The target was an enoyl-(acyl carrier protein) reductase from Paenibacillus, possibly a single domain of it: MKPGSSIISTASVTAYRGAPLLLDYSSTKGSIVSFTRSLSLQLVACGIRVNAVAPGPIWTPLQPASYPADYIRTFGTDTPMKRAGQPFELAPTYVYLASDDSGFVTGQVLHVNGGIITET

The starting design was a 92-residue minibinder: SPSPPLPRLNPAQRAMARLLRDDIEEMARAKRDGGDAARFQAALERFRRRMEAARSEGQSKAMIERRARMLEGFSASELEEVVAVLDEMIAQ

The site centred on target residues W59 to R73, a stretch of loop and helix rich in proline and other nonpolar side chains, and extended to T77, R83, Q86 and F88. The binder's N-terminal loop lay along target W59, P61 and Q86, while its four helices gathered around target P61 to R73. All structures and outcomes described here were computed, and no affinity was measured. Each trial mutated the best design so far, called the parent sequence, and was compared with it.

## Trial 1: P7Y/F47Q

P7Y/F47Q ranked far lower than the starting design. Binder P7 had rested against target W59, P61 and P64; tyrosine kept these partners and added T60 and P87. However, binder P5 lost its backbone hydrogen bond to W59, and binder L9 left P61. In helix 2, glutamine gave up the phenylalanine's contact with target A65. Either mutation could have been responsible.

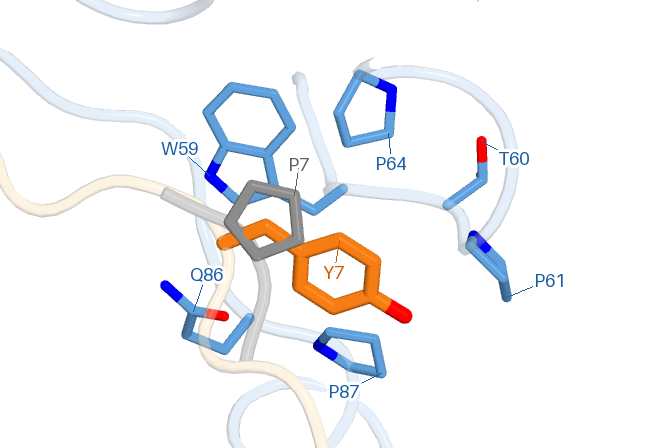
P7Y beside target W59, P61 and P64, with the old side chain gray, the new one orange and target residues blue. Only one of the repeated predictions is pictured each time, with dashes for its possible hydrogen bonds; the text counts only contacts that most of the models share.

## Trial 2: P7A

With P7A, the modelled interaction became much weaker. Alanine still touched target W59 but no longer reached P61 or P64, and the backbone hydrogen bond from binder P5 again disappeared. Proline restricts backbone rotation, so P7 probably helped to shape the loop as well as supplying a nonpolar surface.

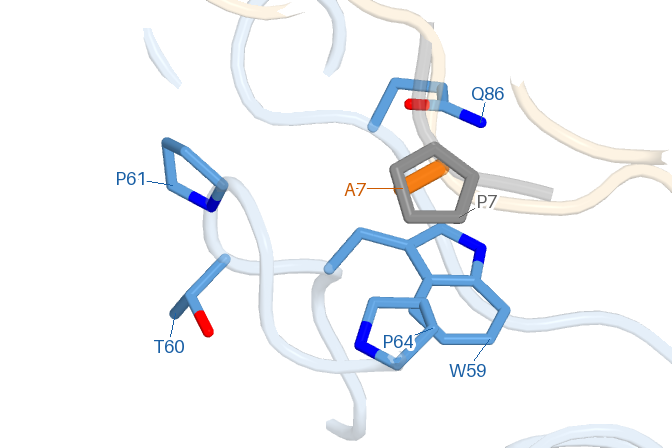
P7A among target W59, T60, P61, P64 and Q86.

## Trial 3: R8K/V82I

R8K/V82I was much less likely to bind, by the model, and could not be placed reliably on the target. Binder R8 had lain against target Q86 and F88, with a backbone hydrogen bond to Q86, while binder V82 in helix 4 only grazed P64, A65, Y67 and A69. Both mutations were conservative, and the contacts did not explain so large a loss.

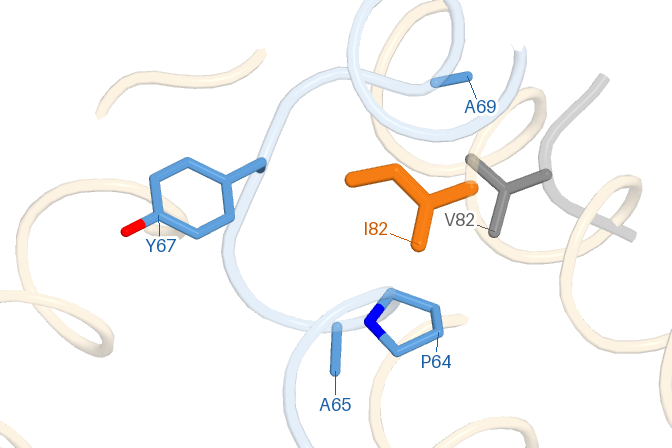
V82I near target P64, A65, Y67 and A69.

## Trial 4: P7A/R8A

The double mutation P7A/R8A ranked far lower, with no dependable binding arrangement. It trimmed adjacent loop residues that had covered target W59, P61, P64, Q86 and F88. Because P7A was already damaging alone, the effect of R8A could not be separated.

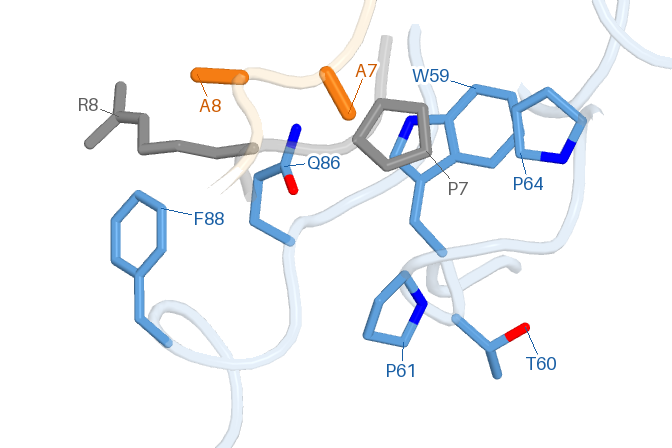
P7A/R8A laid onto the earlier design's pose, with target W59, P61, P64, Q86 and F88.

## Trial 5: P4G/L9Y

P4G/L9Y greatly weakened the modelled interaction and left the binder's position uncertain. In the parent sequence, P4 had met target T77 and L9 had met target P61. Glycine may have loosened the loop, or tyrosine may have been too bulky beside P61, but neither was tested alone.

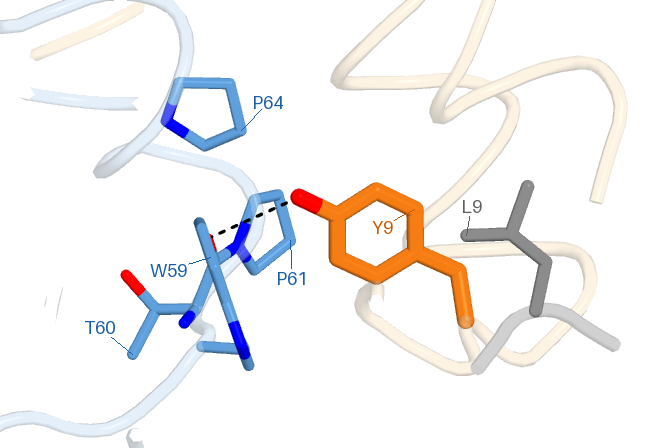
L9Y next to target W59, T60, P61 and P64.

## Trial 6: R67I

R67I made binding much less likely, by the model. This arginine in binder helix 3 had lain along target S66 and Y67 and hydrogen-bonded to Y67. The variant yielded no trustworthy complex, plausibly because a short, branched hydrocarbon offers neither arginine's reach nor its hydrogen-bond donors.

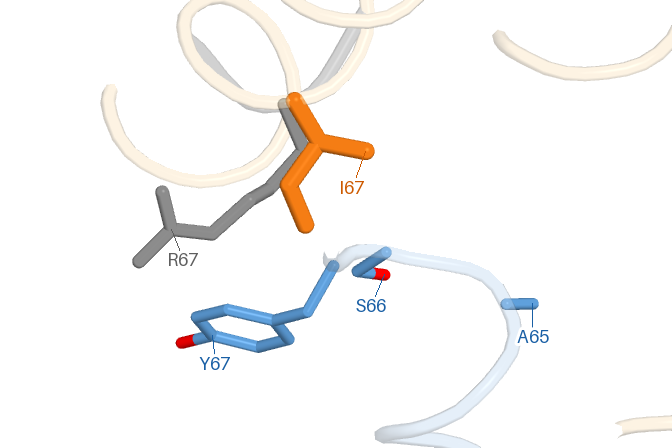
R67I overlaid on the earlier design's pose, beside target A65, S66 and Y67.

## Trial 7: R8I

R8I ranked higher and became the new parent sequence. Like arginine, isoleucine contacted target Q86 and F88 and kept the backbone hydrogen bond to Q86. The unchanged partners did not by themselves explain the gain, although a compact nonpolar side chain may suit the ring of F88 better than a flexible, charged one.

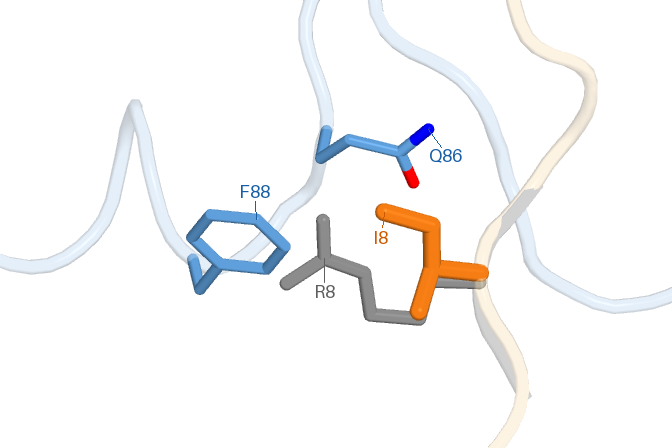
R8I against target Q86 and F88.

## Trial 8: L71M

The modelled interaction grew much weaker with L71M. Leucine in binder helix 3 had only brushed target A65, whereas methionine pressed against both A65 and S66. Elsewhere, binder P5 lost contact with target R83. The longer side chain may have shifted the binder's seating, though these small differences hardly accounted for the drop.

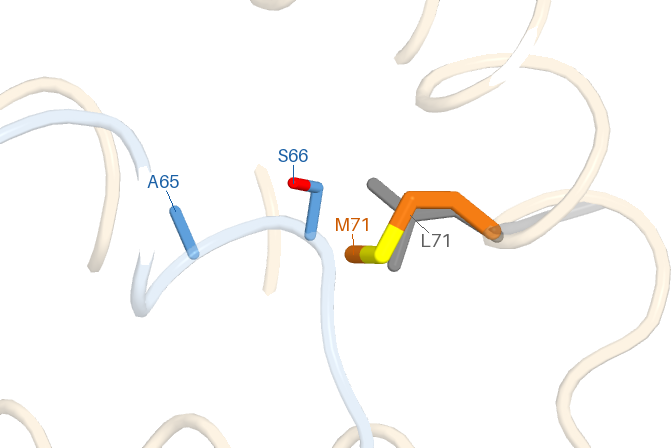
L71M near target A65 and S66, with the old binder laid onto the new pose.

## Trial 9: P4Q/P7M

P4Q/P7M ranked far below the parent sequence. Binder Q4 stayed on target T77, left R83 and hydrogen-bonded to the backbone of I72 and F75. Binder M7 reached target T60 and P87 but lost P64. Binder P5 also lost its hydrogen bond to W59 and its contact with R83, and binder L9 left P61. The resemblance to earlier P7 variants pointed to the loss of that proline as a likely cause.

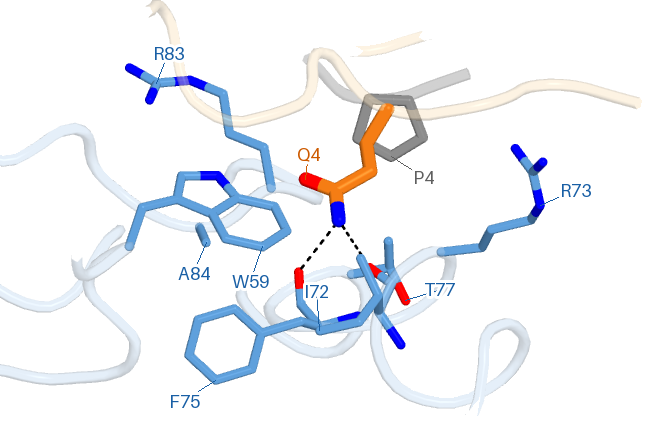
P4Q with target I72, F75, T77 and R83.

## Trial 10: M16L/V85E

By the model, M16L/V85E was much less likely to bind, and no reliable placement emerged. Binder M16 in helix 1 had covered target L62, and binder V85 in helix 4 had sat against target A69 and R73. Glutamate might seem suited to R73, but binder E88 already formed a salt bridge there. Placing another charge at a packed position may have been costly, as may the shorter reach of L16.

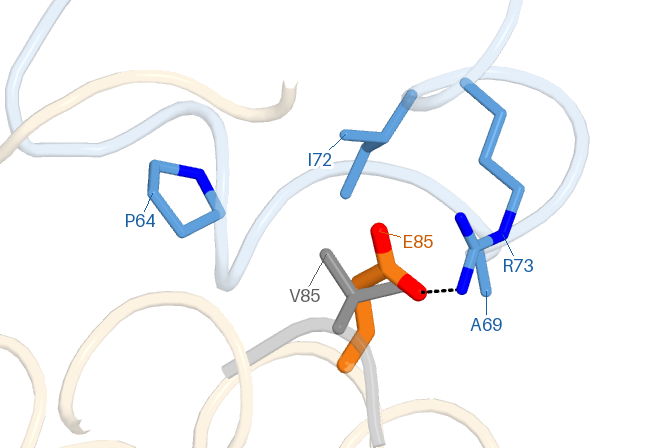
V85E facing target P64, A69, I72 and R73.

## Trial 11: M16L/L86Y

M16L/L86Y ranked far lower and gave no well-defined complex. Binder L86 had fitted against target P64 and A65, where a large ring with a hydroxyl group may have lacked room. Since this trial and the previous one shared M16L, disturbed packing on target L62 could equally have explained both.

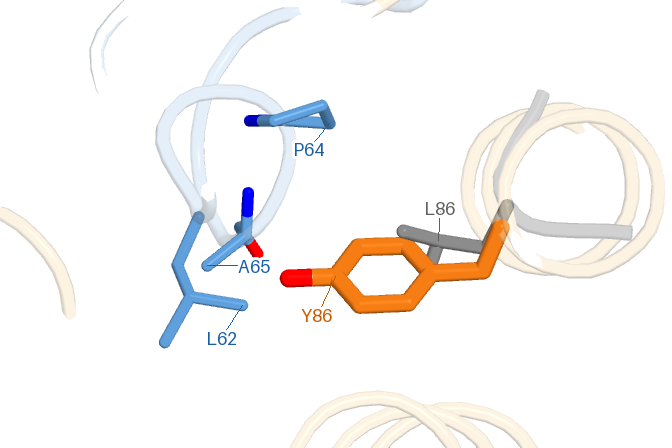
L86Y beside target L62, P64 and A65.

## Trial 12: P4Q

P4Q alone left the ranking about level and was not carried forward. Glutamine preserved the proline's contacts with target T77 and R83 and added hydrogen bonds to the target backbone at I72, R73, F75 and A84. Such bonds may merely replace those made with water. The result further implicated P7M in trial 9.

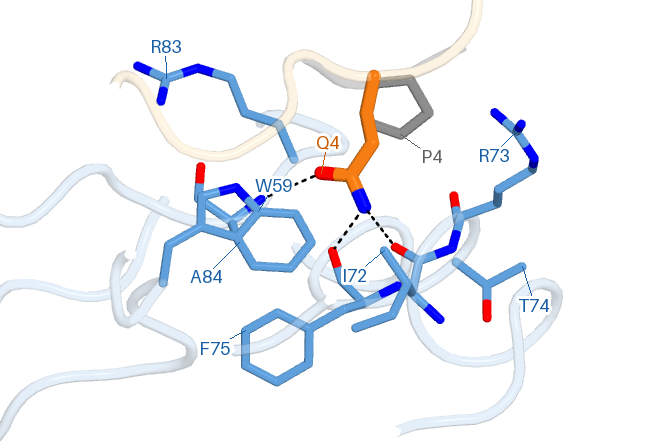
P4Q among target I72, R73, F75, R83 and A84.

## Trial 13: L6E

L6E made the modelled interaction much weaker, and the binder had no convincing position on the target. Binder L6 had leaned on target W59 while forming a backbone hydrogen bond to Q86. Glutamate could in principle keep that bond, so the likelier problem was a carboxylate replacing nonpolar cover on the tryptophan.

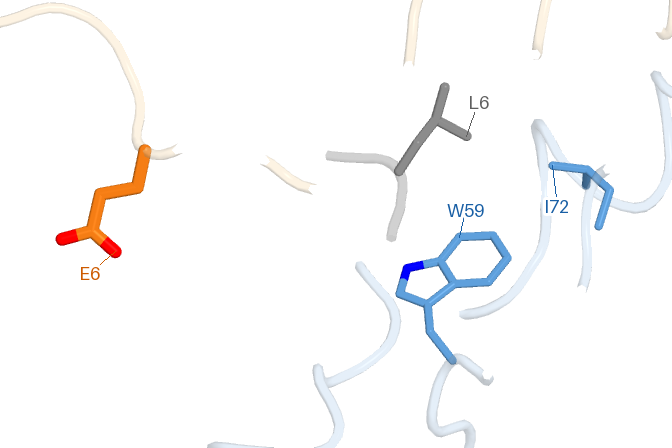
L6E superimposed on the earlier design's pose, with target W59 and I72.

## Trial 14: F47S/A54Y

F47S/A54Y was more likely to bind, by the model, and both mutations joined R8I in the parent sequence. In binder helix 2, A54 had scarcely reached target L62, whereas tyrosine settled against it. Serine gave up the contact between binder F47 and target A65.

Nearby contacts also shifted. Binder R67 gained a hydrogen bond to the backbone of A65, binder M70 spread onto target S66 and Y67, and binder R67 and F74 stopped packing against Y67. Better coverage of L62 was a plausible source of the gain, but neither mutation was isolated.

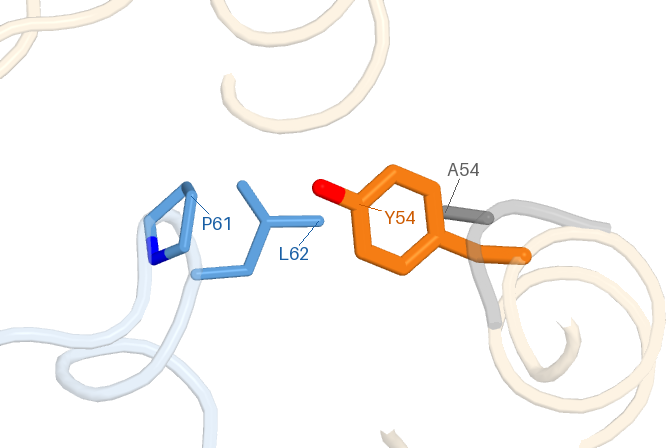
A54Y next to target P61 and L62.

## Trial 15: L20R/V85L

L20R/V85L ranked far lower than the new parent sequence. Binder L20 in helix 1 had rested on target A65, but arginine only skimmed A65 and S66. Binder L85 kept the valine's partners, target A69, I72 and R73. Elsewhere, binder P4 left R83, L6 left W59, and R67 lost its hydrogen bond to A65. Either the charge near A65 or the extra bulk in helix 4 may have displaced the binder.

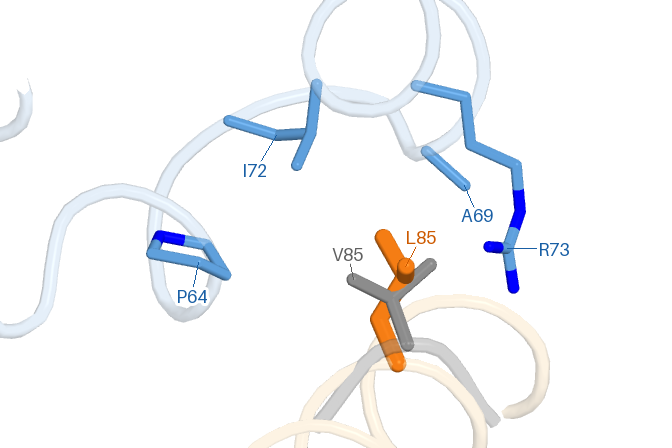
V85L against target P64, A69, I72 and R73.

## Trial 16: M70I/F74L

With M70I/F74L, the modelled interaction was essentially unchanged, and the parent sequence was retained. Binder I70 kept target Y67 and P68 but lost S66, while binder L74 replaced phenylalanine against P68. Binder V82 gained contact with P68 as V85 left target I72. This patch apparently accepted nonpolar side chains of different shapes.

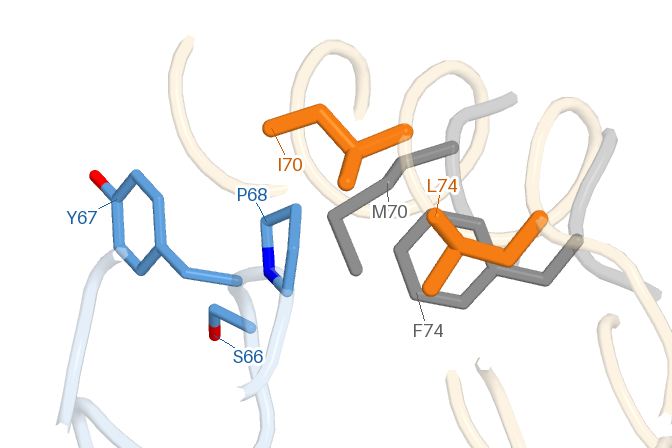
M70I/F74L around target S66, Y67 and P68.

## Trial 17: M89F

M89F was far less likely to bind, by the model. Methionine in binder helix 4 had touched target P64, and phenylalanine extended to W59 and I72 as well. Meanwhile, binder L6 lost W59, and binder P7 lost P61 and P64. The rigid ring seemed to gain its contacts at the expense of the binder's own N-terminal loop.

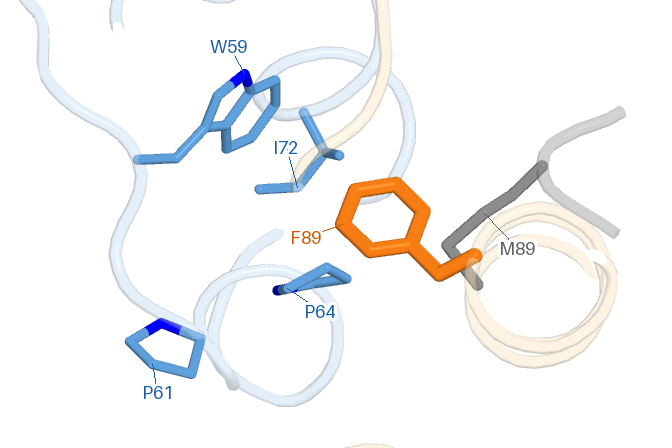
M89F among target W59, P61, P64 and I72.

## The final design and the target's preferences

The best design, from trial 14, carried R8I/F47S/A54Y and ranked higher than the start, with a confidently predicted interface: SPSPPLPILNPAQRAMARLLRDDIEEMARAKRDGGDAARFQAALERSRRRMEAYRSEGQSKAMIERRARMLEGFSASELEEVVAVLDEMIAQ

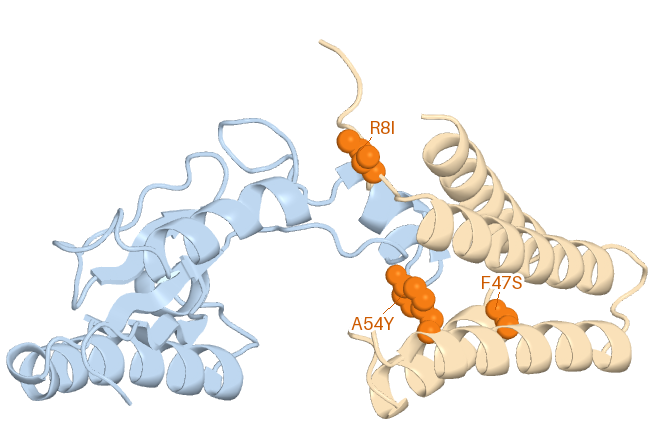
The final complex, with the target pale blue, the binder pale orange and side chains that differ from the start as orange spheres.

The predictions favored an N-terminal loop held by backbone hydrogen bonds to target W59 and Q86. Within it, they preferred leucine at position 6 against W59, proline at 7 against W59, P61 and P64, and isoleucine over arginine at 8 beside F88. Position 4 accepted proline or glutamine.

Across the rest of the binder, the favored surface was mostly nonpolar: M16 and Y54 (introduced with S47) on target L62, and L20, L86 and M89 around target P64 and A65. Binder V85 lay against target A69, I72 and R73, and positions 70 and 74 tolerated alternative hydrophobic residues over target P68. Polar contacts came from binder R67, bonded to the target backbone, and the untested E88, paired with target R73.

The predictions argued against replacing binder P7, placing an acid at 6 or isoleucine at 67, and introducing methionine at 71 or phenylalanine at 89. Charges at 20 or 85 and tyrosine at 9 or 86 were also suspect, although seen only in double mutants. Added contacts did not help when the loop lost part of its hold on the target.